# Fitting a nanobody to a LuxR family regulator

The target is a LuxR family transcriptional regulator from Filimonas, possibly a single domain of it. The site combines loop, strand and helix surfaces, and the binder is a 121-residue nanobody.

Target sequence: MEKALRKQLIEEAKNKKSVMGVLSLKNTLTGKQYIEGSLNTDALVNRIRFSLKNGLLKNEALQKDWQELGESCFVFEVVHIVKRDEKLYTNYSKEIQKATTAVIAQQIISNGLLYNEL

Starting nanobody: QVQLQESGGGLVQAGGSLRLSCTYSGQTSSITAMGWFRQAPGKERETVATINFLDGSTQYADAVKGRFTISRDNAKDTVYLEMNSLKPEDTAVYYCASATLLSRSSGRINWGQGTQVTVSS

Here is the predicted structure of the unmutated complex.
Amino acid sequence: MEKALRKQLIEEAKNKKSVMGVLSLKNTLTGKQYIEGSLNTDALVNRIRFSLKNGLLKNEALQKDWQELGESCFVFEVVHIVKRDEKLYTNYSKEIQKATTAVIAQQIISNGLLYNEL
Amino acid sequence: QVQLQESGGGLVQAGGSLRLSCTYSGQTSSITAMGWFRQAPGKERETVATINFLDGSTQYADAVKGRFTISRDNAKDTVYLEMNSLKPEDTAVYYCASATLLSRSSGRINWGQGTQVTVSS
């Protein structure tokens, strides 16, 4: 139910659980994407946005396009989720690295445009 | 090496309609996408609508969905922005932009000079 889903999302925000996984920052004019994995995708979004707004992002092509096109041209999206397994100690950094590599490889196979430097 | 010329701006009353045109010329075979952007006084430039030349897909800002339509006429080398149900908050200078690919990781954005749209209440 849409009501039940909304209530669940509110409860997850109260519990401050962050999604682990692979983030995409997409230039909606060109389709060009920046892909990065994180243990805390909300924190990653905040860090990237802060860097871009202050001209501090090391990825020069992404920084340039952000300044020229404006923030409204870009969309942040979590494109792959890595679920927590609370019963076992799992090396989530390694799992996120694998997922990130897979997302980048899929973009290369499909001739996707990437800000990522390879 | 891509030249863009916008036209069709002007003064229109709220609820009215207007069609903007952006004619592109030069090395147009390298264009992969085009879009309309707008900037009101004292505000940042914002995306209005985009069209992908490779697959024809379009995207719109939430504020204009259902009211504005971007389209391309390949025979006339022109991209249009059909604006309906115009509101005073749509008042801005509208810019056409093109994206060209130079390589897989490199591209260029070209801008038109802009055309003023003023929506009076």

Every structure and change in binding here is a prediction, not a measurement.

At the start, binder Ala33, Thr50 and Ala99, one from each CDR, gather around Leu29 in a target loop. The binder's framework residues Phe37, Thr47 and Trp111, along with CDR3 Ile109, meet the target's helical residues Glu68, Leu69, Ser72 and Cys73. Each design is built on the best so far, which I call the template.

## Design 1: A97S

Binding after A97S is predicted to be weaker. Binder Ala97, at the base of CDR3, has no steady target contact, and with serine the complex cannot be placed confidently. The contacts do not explain the loss, and the template stays.

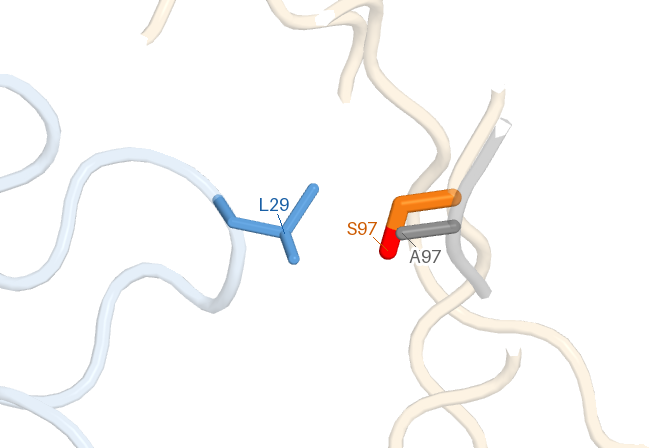
A97S near target Leu29, with the old side chain gray, the new one orange and the target blue. Here and below, any dashes link polar atoms that lie close in one sampled model; the text follows the consensus of the predictions, so the two can differ.

## Design 2: S106D

As for S106D, the modelled nanobody binds much like the template. Ser106 in CDR3 only grazes target Lys32. Aspartate could in principle pair with that lysine, but it finds no steady contact, and the replacement is not kept.

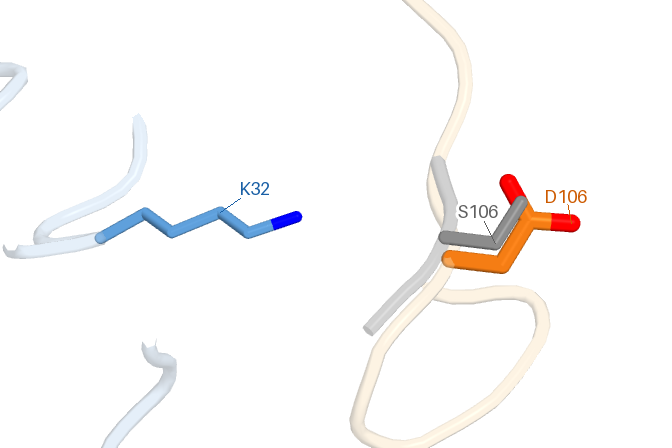
S106D and target Lys32.

## Design 3: A33G

With A33G in place, the binder is predicted to outperform the template. Ala33 in CDR1 rests against target Leu29, whereas glycine hardly reaches it. Binder Ile109 now packs against Leu29 and binder Thr47 against target Ser72, although binder Trp111 loses its packing with target Glu68. Removing the methyl may let the surrounding surface settle closer. This becomes the template.

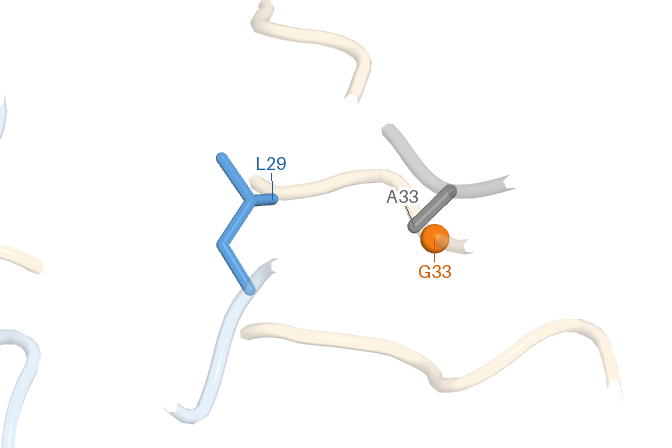
A33G beside target Leu29.

## Design 4: A97S

A97S, applied to the Gly33 template, yields a binder predicted to be about equivalent. Alanine and serine both just brush target Leu29, so the hydroxyl adds no evident interaction. The same replacement was unfavorable earlier, suggesting that its cost depends on its surroundings. The template is unchanged.

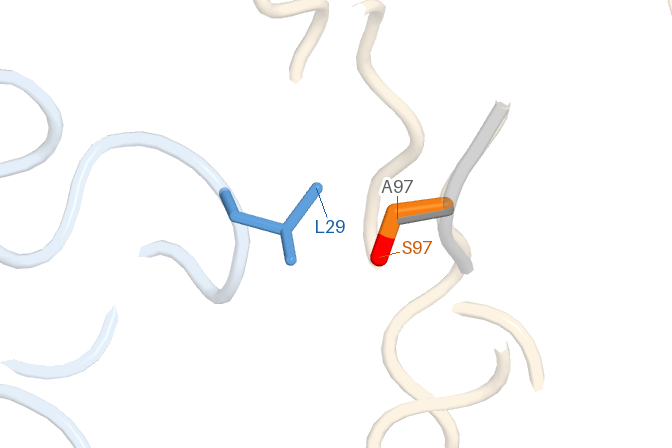
A97S beside target Leu29.

## Design 5: T32Q/A97S/T100N

My read of the prediction for T32Q/A97S/T100N is a probable gain in affinity. In CDR1, Thr32 grazes only target Thr30, while the longer glutamine also reaches lightly to target Leu29 and Leu113. In CDR3, position 97 still skims Leu29, and neither residue at 100 makes steady contact. The backbone hydrogen bond from binder Ser105 to target Lys32 disappears.

Glutamine's reach is a plausible explanation, but it is not tested alone. All three replacements are carried forward.

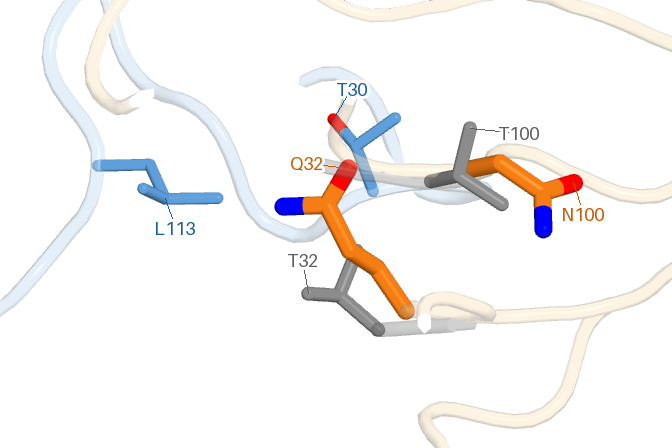
T32Q and T100N with target Thr30 and Leu113.

## Design 6: G33A

Under G33A, predicted affinity moves sharply downward. The restored CDR1 methyl presses on target Leu29 again, and binder Ser105 regains its bond to target Lys32, but framework Arg45 loses a hydrogen bond to the backbone of target Glu68. As in design 3, glycine is preferred despite making less contact, so I suspect alanine holds the partners in a poorer arrangement. Gly33 stays.

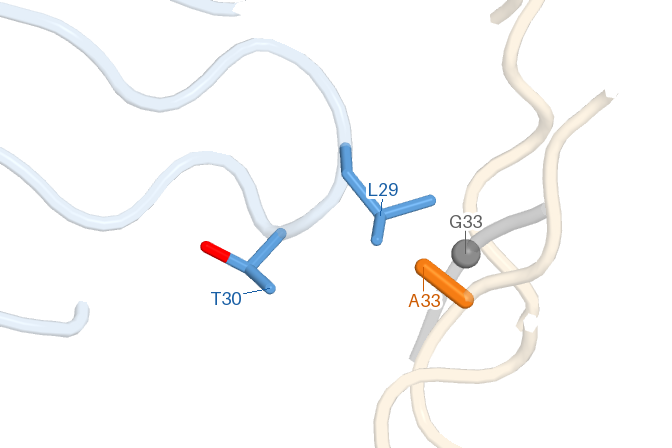
G33A with target Leu29 and Thr30.

## Design 7: S105Y/I109H

Binding after S105Y/I109H is computed to be far weaker. In the template's CDR3, Ser105 lightly touches target Lys32, and Ile109 lies against target Glu68 and Leu69. The variant has no reliable pose. A polar imidazole may suit that leucine poorly, or tyrosine may be too bulky; the effects cannot be separated. Neither is kept.

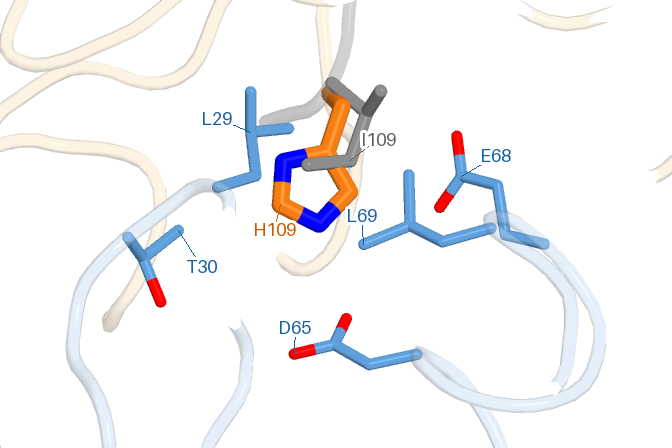
I109H among target Leu29, Thr30, Asp65, Glu68 and Leu69.

## Design 8: Q59G

As for Q59G, the nanobody is expected to bind more loosely. Gln59 in CDR2 leans on target Thr28, and glycine gives up that contact. Here trimming seems simply to remove useful surface, perhaps also loosening the backbone. The template keeps Gln59.

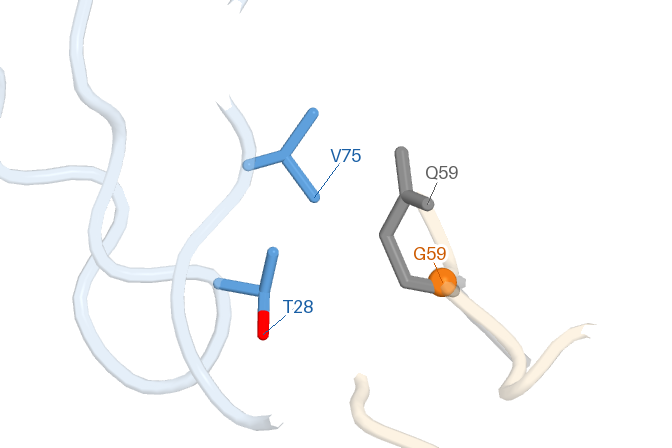
Q59G with target Thr28 and Val75.

## Design 9: T50D

With T50D in place, the modelled binder falls far short of the template. Thr50 in CDR2 hydrogen-bonds to both backbone and side chain of target Thr28, and nestles against it and Leu29. Aspartate keeps the packing and side-chain bond but loses the backbone bond. Binder Thr47 also loses its packing with target Cys73, while binder Ser105 regains its bond to target Lys32.

A carboxylate cannot donate a hydrogen bond as a hydroxyl can, and its charge is probably costly beside a leucine. Thr50 stays.

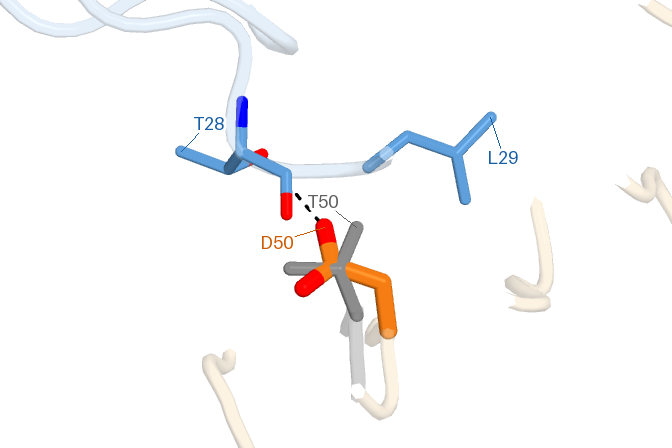
T50D with target Thr28 and Leu29.

## Design 10: Q32N/G33A/L102I

Q32N/G33A/L102I yields a much looser binder in the prediction. In the template, Gln32 skims target Leu29, Thr30 and Leu113, Gly33 skims Leu29, and CDR3 Leu102 has no steady contact. The variant's placement is too uncertain to read. G33A was very damaging alone and could suffice here, leaving the other two unresolved. All are dropped.

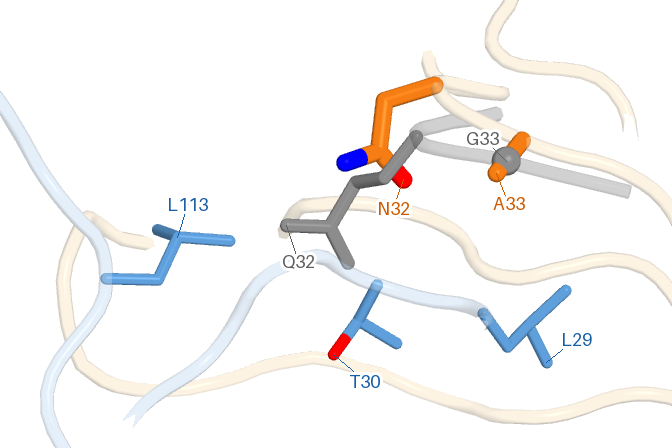
Q32N and G33A with target Leu29, Thr30 and Leu113.

## Design 11: M34S/G35A/S97F

I read the prediction for M34S/G35A/S97F as a large loss in affinity. Binder Met34 and Gly35 in CDR1 and Ser97 in CDR3 all border target Leu29, and no convincing complex emerges once they change. Added bulk could crowd that leucine, and losing a methionine that usually fills the nanobody core could unsettle CDR1. The template stands.

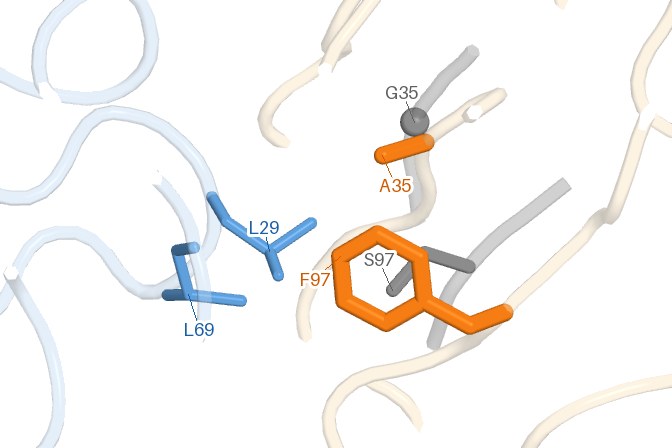
S97F and G35A with target Leu29 and Leu69.

## Design 12: A99G/G107D

Under A99G/G107D, both in CDR3, computed affinity moves upward. Ala99 sits against target Leu29, while glycine only brushes it and target Thr30. Gly107 has no steady contact, but aspartate forms a salt bridge with target Lys32. Binder Gln32 also settles against Thr30.

Extra room around Leu29 would echo design 3, and the charge pair is one that Asp106 did not establish. Either or both may help, and both enter the template.

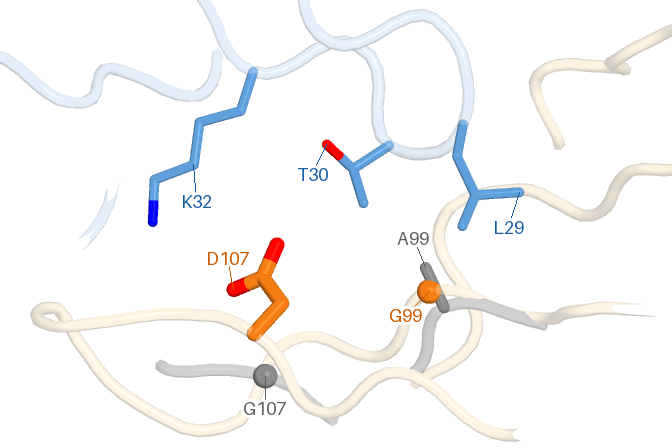
A99G and G107D with target Leu29, Thr30 and Lys32.

## Design 13: Q32D/T50S/S106R

Binding after Q32D/T50S/S106R is predicted to be much weaker. The template's Gln32 lies against target Thr30 and Leu113, its Thr50 grips target Thr28 and Leu29, and its Ser106 grazes target Lys64. With no dependable new pose, I can only suggest causes: aspartate shortens the reach, serine lacks threonine's methyl, and arginine brings positive charge near a lysine. None is kept.

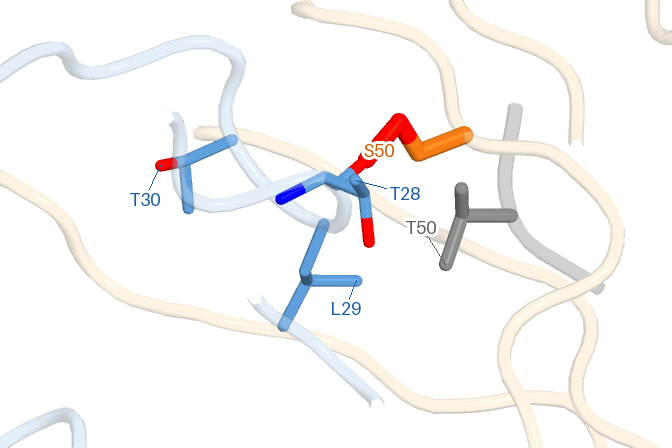
T50S with target Thr28, Leu29 and Thr30.

## Design 14: G33A/G35R

As for G33A/G35R, the nanobody is expected to bind far more loosely. Both CDR1 glycines just meet target Leu29, and the variant cannot be positioned with confidence. Ala33 is already disfavored, and a long, charged arginine probably fits poorly beside that leucine, though its share is unknown. The glycines stay.

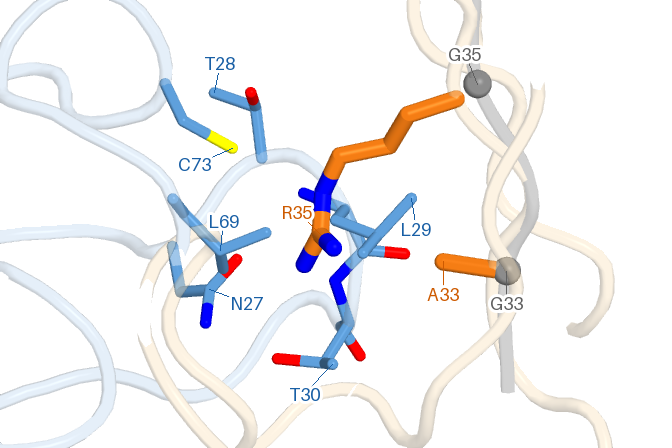
G35R and G33A laid onto the template's pose, with target Asn27 to Thr30, Leu69 and Cys73.

## Design 15: N52D/S98K

With N52D/S98K in place, the binder is predicted to underperform the template badly. Asn52 in CDR2 lightly touches target Thr30 and Gly31, and Ser98 in CDR3 edges target Leu29. No trustworthy pose shows the new contacts, but both replacements put charge near an uncharged stretch, where shedding water may go uncompensated. Both are discarded.

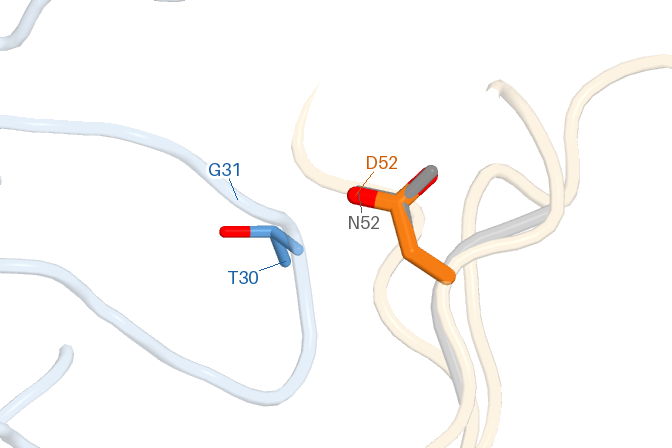
N52D laid onto the template's pose, with target Thr30 and Gly31.

## Design 16: G35D/G99L/R104Q

G35D/G99L/R104Q yields a far looser binder by computation. Binder Gly35 and Gly99 both skirt target Leu29, the latter also Thr30, while CDR3 Arg104 has no steady contact in this template. The variant's binding mode is unresolved. Charge and bulk around Leu29 are my suspects, although no replacement is isolated. The template is retained.

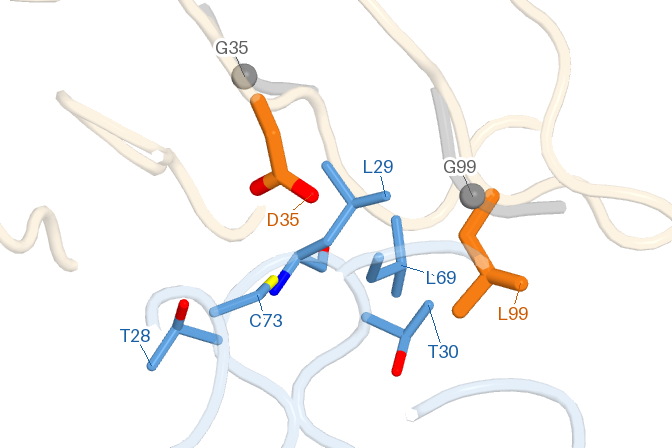
G99L and G35D laid onto the template's pose, with target Thr28 to Thr30, Leu69 and Cys73.

## What this target wants

The best overall is design 12, carrying T32Q/A33G/A97S/A99G/T100N/G107D. It is predicted to bind far better than the start, with moderate confidence in its interface.

Final nanobody: QVQLQESGGGLVQAGGSLRLSCTYSGQTSSIQGMGWFRQAPGKERETVATINFLDGSTQYADAVKGRFTISRDNAKDTVYLEMNSLKPEDTAVYYCSSGNLLSRSSDRINWGQGTQVTVSS

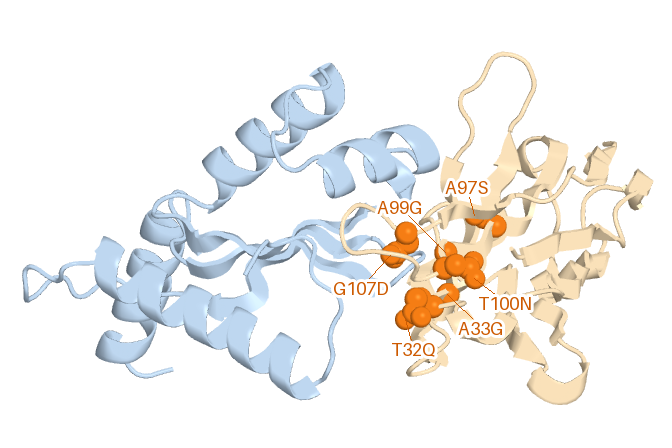
The final complex, with the target pale blue, the binder pale orange and side chains that differ from the start as orange spheres.

The predictions favor room around target Leu29. Glycine at binder position 33 has the clearest support; glycines at 35 and 99 are supported only by combined replacements. Beside target Thr28, they favor binder Thr50 for its backbone hydrogen bond and packing, and Gln59 for its reach. The best design also sets binder Gln32 against target Thr30 and Leu113, and pairs binder Asp107 with target Lys32, though neither is tested alone.

On the helical surface, the model uses hydrophobic binder Phe37, Ile109 and Trp111 to cover target Leu69. Binder Arg45 and Trp111 hydrogen-bond to target Glu68, and binder Thr47 to target Ser72 and Cys73, while binder Leu101 meets target Leu113. Of these, only Ile109 is varied, so their roles rest mainly on the modelled structure.

The predictions argue against alanine at binder position 33, aspartate at 50 and glycine at 59, and more tentatively against any added bulk or charge around target Leu29.